How can a binder grip a surface where charged side chains sit among aromatic rings? Covering a charge costs it its water unless a partner is supplied, while rings call for close, well-shaped packing. This site, on a WD40 repeat domain-containing protein from Planctomycetota, poses both problems to a nanobody. All structures and binding effects here are computed, and none is measured.

Target: MAKGKLVQELKEPHSDTVFGLQFSPDSTQLASCAADKLVRVWDVESGREIRKFEGHTHHVLDVAWKPDGKQLVSAGADNVLKVWDMASGEQVRTIPAHSKQVTSLRFQGTSVNVVSCGGDAQVKMFNVDNGGNVRNFPNQGDFQYSVSLPKDGSLVAAGGQDSVIRIWGTNDGQLKKQITPPGPPVTAQAKAN

Starting nanobody: EVQLLESGGGLVQPGGSLRLSCAASGRTIGNYDVAWFRQAPGKERELVSEILPRGITYYADSVKGRFTISRDNSKNTLYLQMNSLKPEDTAVYYCNADRVVGGKRLDYWGQGTLVTVSS

This is the structural model for those sequences.
């Protein structure tokens, strides 16, 4: 039976819990984010640090590459998204995206639009080139832990504390489906009076 | 409705230890973001420690390594173990429980407990 083989170990790791990782679109680089408030970028082949991005004032909970591979977006427990430029090594933008922790982000296909969710139960889409709020996805739920989109970017799915998975149309913001735990509501059974 | 009541404050010498408790009543707080804040005289309230999603803890740089946050859901109680106390730790310590559900923010604060670190 085959076992996984260690290919590389990064020599200067984050000093606290790593919350997110993503390979660059060309697979040559790896972005990481952690409780030490840093976003870091590593060369996959050499294991050497290429970039270290400082600016978040709390844990960095997720990170994603812009589809062109030239910028990164990070989600902080400081309630913001930050945009970082690989060529300059500097922050480009802070987006005040949420009123509580930003827990997850994913790009819509190959566009410049990122969808984020967070502890304020919100699911929102932003244009990272100008910081504009493109769309909100109405949610009456709870703390959101994760957001995902299919490759064509046509849908947004989010899930969190209430165990409900909600799916919206990305371009119209309309709730298409909810996936709930099985079983009838107790209140429905009690209405026979 | 949640009521939060801090206890365990008091006068302690530098280098000493205290354990703060925050008892919650009314509803369980197991699904809330929970935190300790402090406010020294003449200063703004600052975050000391919190328990984030999935149980991961945060500590302000000034207390990291000396303070430990924990929660006991069976007792509906949040704790702060404070070791190696310094005069700059003198403050009123507040417990916080915060959650967004059903489109509403549920943000509760205790009345605070005074910690004085002096010889």
């Amino acid at each position: 039976m085959a076992k996984g083989k260690l290919v590389q170990e990064l020599k200067e790791p984050h000093s606290d819990t790593v919350f997110g990782l993503q390979f660059s679109p060309d697979s040559t680089q790896l972005a990481s984010c952690a409780a030490d408030k840093l976003v870091r970028v590593w060369d996959v082949e050499s294991g050497r640090e290429i970039r270290k991005f400082e600016g978040h004032t709390h844990h960095v909970l997720d990170v994603a590459w812009k589809p062109d591979g030239k910028q990164l977006v990070s989600a902080g427990a400081d309630n913001v998204l930050k945009v970082w430029d690989m060529a300059s090594g500097e922050q480009v933008r802070t987006i005040p995206a949420h009123s509580k922790q930003v827990t997850s982000l994913r790009f819509q296909g190959t566009s410049v639009n990122v969808v984020s969710c967070g502890g304020d139960a919100q699911v929102k889409m932003f244009n990272v080139d100008n910081g504009g709020n493109v769309r909100n996805f109405p949610n009456q739920g709870d703390f959101q832990y994760s957001v995902s989109l299919p490759k064509d970017g046509s849908l947004v799915a989010a899930g969190g504390q209430d165990s409900v998975i909600r799916i919206w149309g990305t371009n119209d913001g309309q709730l298409k489906k909810q996936i709930t735990p099985p079983g009838p509501p107790v209140t429905a059974q009690a209405k026979a009076n | 409705e949640v009521q939060l009541l801090e206890s365990g404050g008091g006068l302690v010498q530098p280098g000493g230890s205290l354990r703060l408790s925050c008892a919650a009543s009314g509803r369980t707080i197991g699904n809330y973001d929970v935190a300790w804040f402090r406010q020294a005289p003449g200063k703004e309230r600052e975050l000391v420690s919190e328990i984030l999603p999935r149980g991961i803890t945060y500590y302000a740089d000034s207390v990291k390594g000396r303070f430990t946050i924990s929660r006991d859901n069976s007792k509906n109680t949040l704790y702060l173990q404070m070791n190696s106390l310094k005069p700059e730790d003198t403050a009123v310590y507040y417990c916080n429980a915060d959650r967004v559900v059903g489109g509403k923010r549920l943000d509760y604060w205790g009345q605070g407990t005074l910690v004085t670190v002096s010889s």

Residues are numbered sequentially along each chain, not by an antibody scheme. Each variant is compared with the parent sequence, the best design so far.

## Variant 1: Y58W

Q: In the binder's CDR2 loop, Y58 rests against target H58 and H59. What does Y58W do?

A: It brings a predicted loss, with no reliable placement on the target. Tryptophan may be too broad to fit beside the histidines.

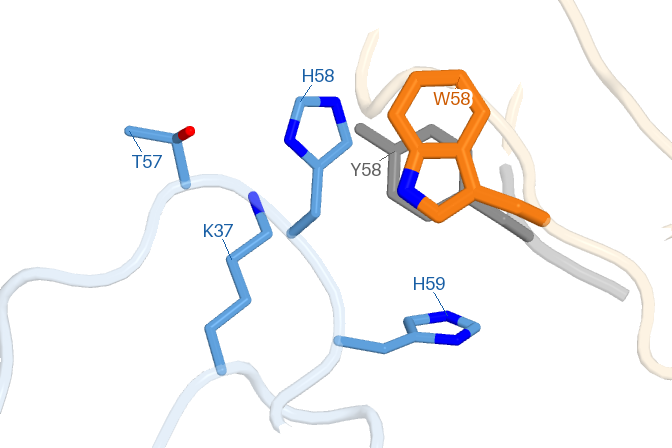
Y58W near target H58 and H59, with the old side chain gray, the new one orange and target residues blue. Here and below, any dashes link polar atoms that lie close in one sampled model; the description keeps to bonds found in a majority of the models.

## Variant 2: V100M

Q: Binder V100, in CDR3, lies against target D120 and A121. How does V100M fare?

A: The variant is less likely to bind, by the model. Its pose is uncertain, but long, flexible methionine may suit this spot less than compact valine.

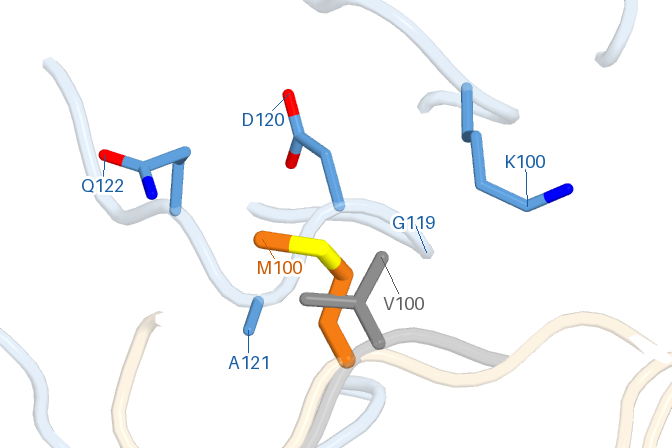
V100M beside target D120 and A121.

## Variant 3: G102W

Q: Binder G102, in CDR3, hydrogen-bonds backbone to backbone with target Q140 and G141. What follows from G102W?

A: A predicted loss follows, and no dependable pose emerges. A side chain may hinder the backbones' close approach.

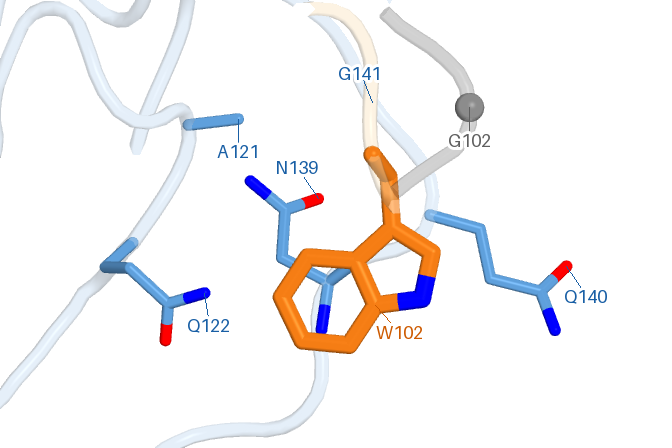
G102W near target Q140 and G141.

## Variant 4: L52F

Q: Binder L52, in CDR2, only grazes target H58, H59 and Q101. What about L52F?

A: This is a predicted gain, and the mutation is kept. F52 packs against target H58, A77 and Q101, so its ring probably fills space that leucine leaves open.

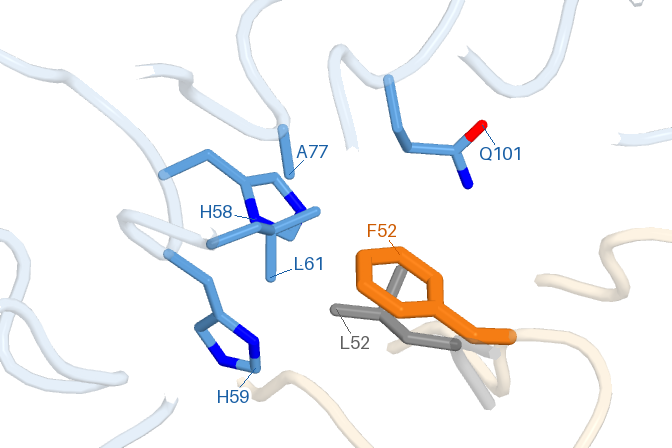
L52F among target H58, A77 and Q101.

## Variant 5: D33E and D98G

Q: Binder D33 (CDR1) and D98 (CDR3) both form salt bridges with target K100, and D33 also hydrogen-bonds to target Q101. What happens with D33E and D98G together?

A: The predicted loss is large, leaving no trustworthy pose. Moving one carboxylate and deleting the other probably disrupts pairing with the lysine, though their effects cannot be separated.

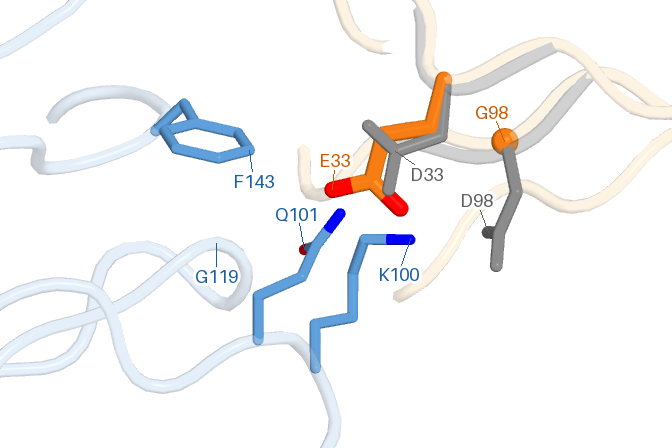
D33E and D98G, laid onto the earlier design's pose, near target K100 and Q101.

## Variant 6: G102L

Q: In the current parent sequence, G102 hydrogen-bonds to the backbone of target G141. How does G102L compare?

A: By the model, it is less likely to bind, and its placement is unclear. As with tryptophan, the loop may need glycine's smallness or backbone freedom.

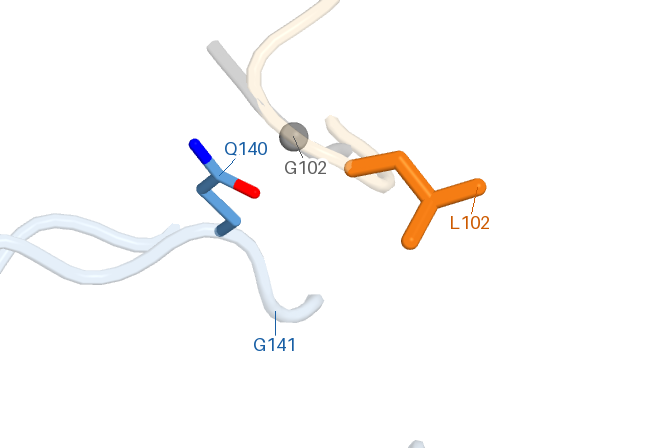
G102L beside target Q140 and G141.

## Variant 7: R54Y

Q: Binder R54, in CDR2, leans on target Y145. What does R54Y bring?

A: The variant is more likely to bind, by the model, and becomes the parent sequence. Y54 touches both F143 and Y145 of the target, suggesting a benefit from added aromatic packing.

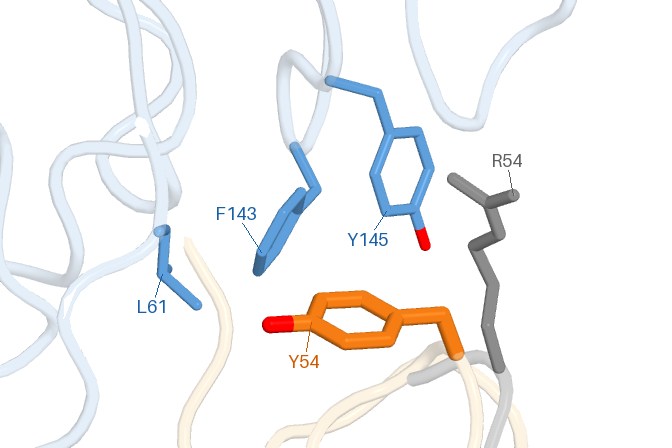
R54Y near target F143 and Y145.

## Variant 8: D98E

Q: Binder D98 pairs its charge with target K100. What if D98E lengthens the side chain?

A: The result is a predicted loss. E98 keeps the salt bridge and packs against the lysine, and binder R105 no longer holds its positive charge close by. These seemingly favorable changes do not explain the outcome.

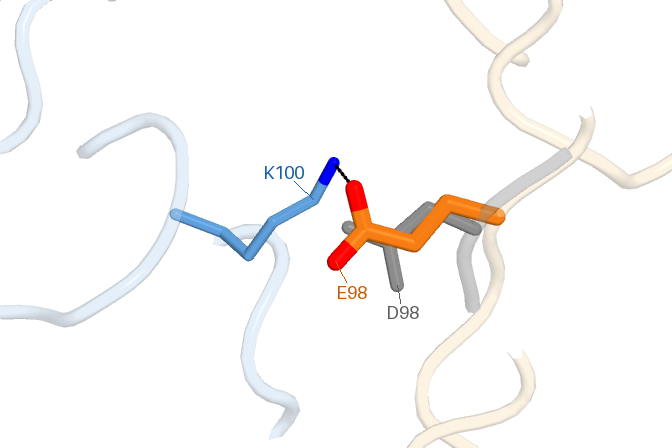
D98E beside target K100.

## Variant 9: D33T

Q: Binder D33 engages target K100 and Q101. What is the effect of D33T?

A: The model finds it far less likely to bind and offers no firm pose. Neutral threonine cannot form the salt bridge, which probably accounts for much of the cost.

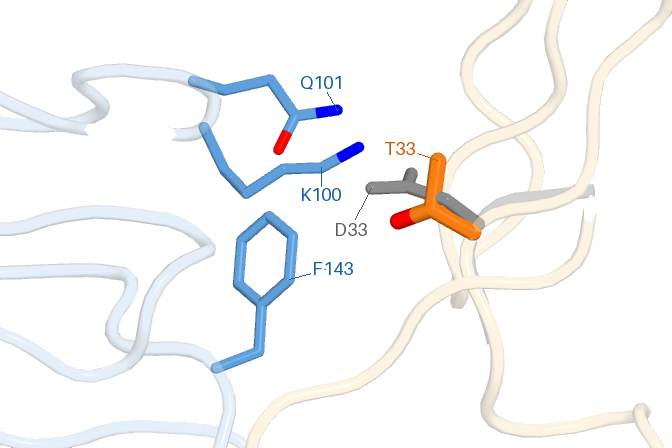
D33T near target K100, Q101 and F143.

## Variant 10: P53G

Q: Binder P53, in CDR2, sits against target F143. Where does P53G lead?

A: It leads to a large predicted gain and is carried forward. The G53 backbone hydrogen-bonds to target Y145, and binder D33 now meets target F143. Binder Y54 leaves that ring, and binder N31 leaves target Q161. Removing proline's rigid ring may let the loop settle better.

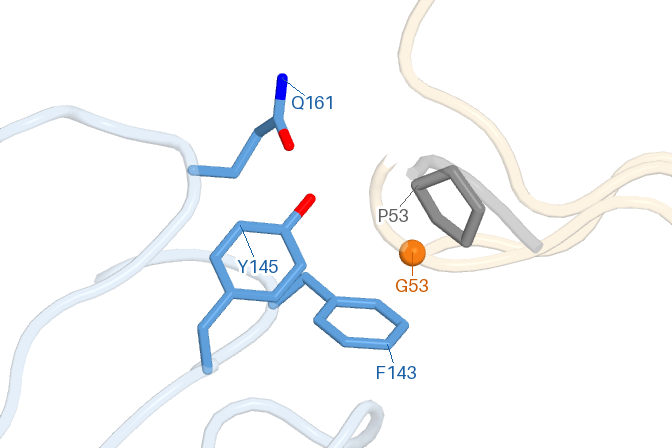
P53G with target F143, Y145 and Q161.

## Variant 11: D107N

Q: Binder D107, in CDR3, makes no lasting contact with the target. How does D107N turn out?

A: It produces a large predicted loss. N107 also lacks a steady contact, while binder G53 loses its hydrogen bond to target Y145. An indirect effect on loop shape is possible, but the contacts leave the cause unclear.

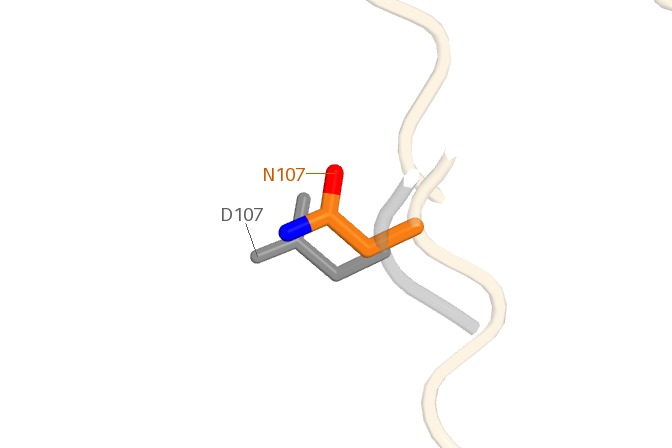
D107N, with no target residue near enough to draw.

## Variant 12: Y54R and K104E

Q: Binder Y54 rests on target Y145, while binder K104, in CDR3, has no steady target partner. What comes of Y54R with K104E?

A: Together they give a predicted gain, and both enter the parent sequence. R54 packs against target Y145, E104 finds no steady partner, and binder G53 loses its hydrogen bond. Tyrosine's earlier advantage may have vanished with its contact to target F143, but the contacts do not explain the gain, and neither mutation can be credited alone.

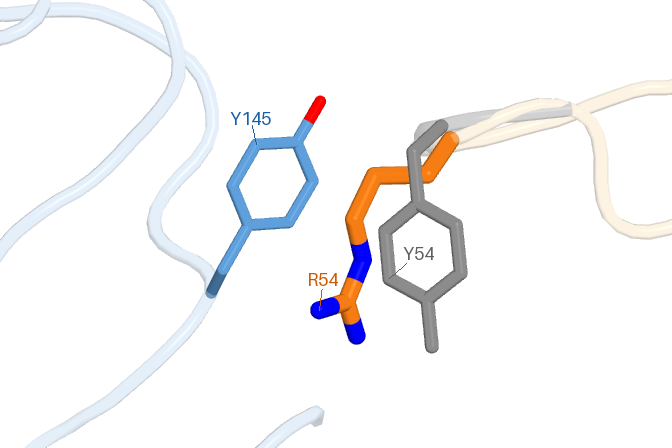
Y54R beside target Y145.

## Variant 13: F52L and V101Y

Q: Binder F52 now touches target H58, H59, L61, A77 and Q101, and binder V101, in CDR3, touches target D142. What do F52L and V101Y do?

A: The variant is far less likely to bind, by the model, and cannot be placed reliably. Giving up the ring at 52 probably contributes, given variant 4, while the share of V101Y is unknown.

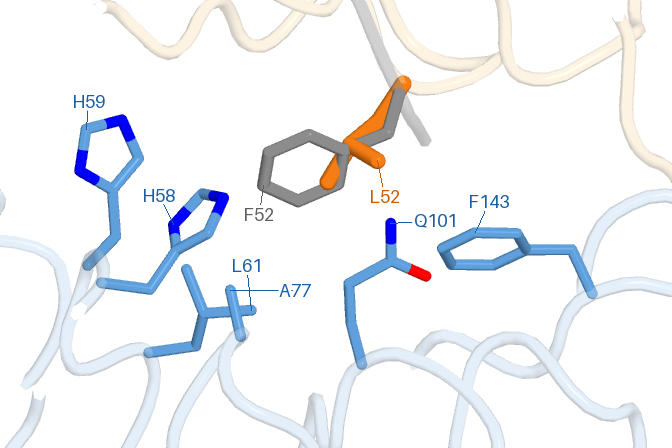
F52L, laid onto the earlier design's pose, among target H58, A77 and Q101.

## Variant 14: V100N

Q: Binder V100 still lies against target D120 and A121. What about the polar mutation V100N?

A: It yields a predicted loss. N100 retains only the D120 contact, and binder R105 disengages from target K100. Taken with V100M, this suggests a preference for a side chain both compact and nonpolar.

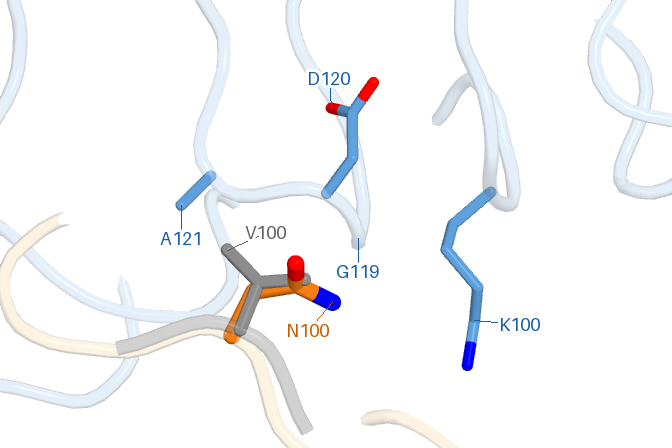
V100N near target D120 and A121.

## Variant 15: G53E

Q: Binder G53 just brushes target F143 and Y145. How does G53E fare?

A: A large predicted loss results, although E53 hydrogen-bonds to target Y145 and Q161 and packs against the latter. Binder D33 loses contact with target F143. Glutamate, like proline, may keep the loops from settling as glycine allows.

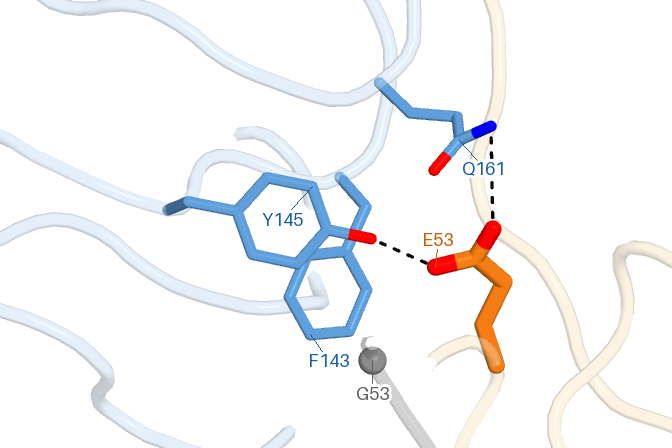
G53E among target F143, Y145 and Q161.

## What the target wants

The best design overall is variant 12, which differs from the start by L52F, P53G and K104E and is far more likely to bind, by the model.

Final nanobody: EVQLLESGGGLVQPGGSLRLSCAASGRTIGNYDVAWFRQAPGKERELVSEIFGRGITYYADSVKGRFTISRDNSKNTLYLQMNSLKPEDTAVYYCNADRVVGGERLDYWGQGTLVTVSS

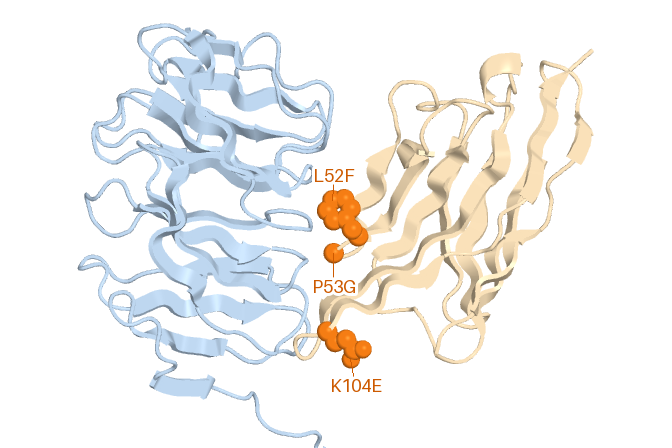
The final complex, with the target pale blue, the binder pale orange and side chains that differ from the start as orange spheres.

The predictions favor aspartates at binder positions 33 and 98 to pair with target K100, phenylalanine at 52 against the patch around target H58 and A77, compact valine at 100, and glycines at 53 and 102. They prefer tyrosine to tryptophan at binder 58, while either arginine or tyrosine at 54 can lie against target Y145. Salt bridges from binder D61, K64 and R99 to target K37, D16 and D142, respectively, also support the modelled interface, though no variant tests them.

The predictions disfavor adding side chains at the two glycines, lengthening or removing the aspartates that face target K100, and neutralizing binder D107, despite its lack of a steady target contact. Overall, they appear to reward close fit more consistently than extra hydrogen bonds.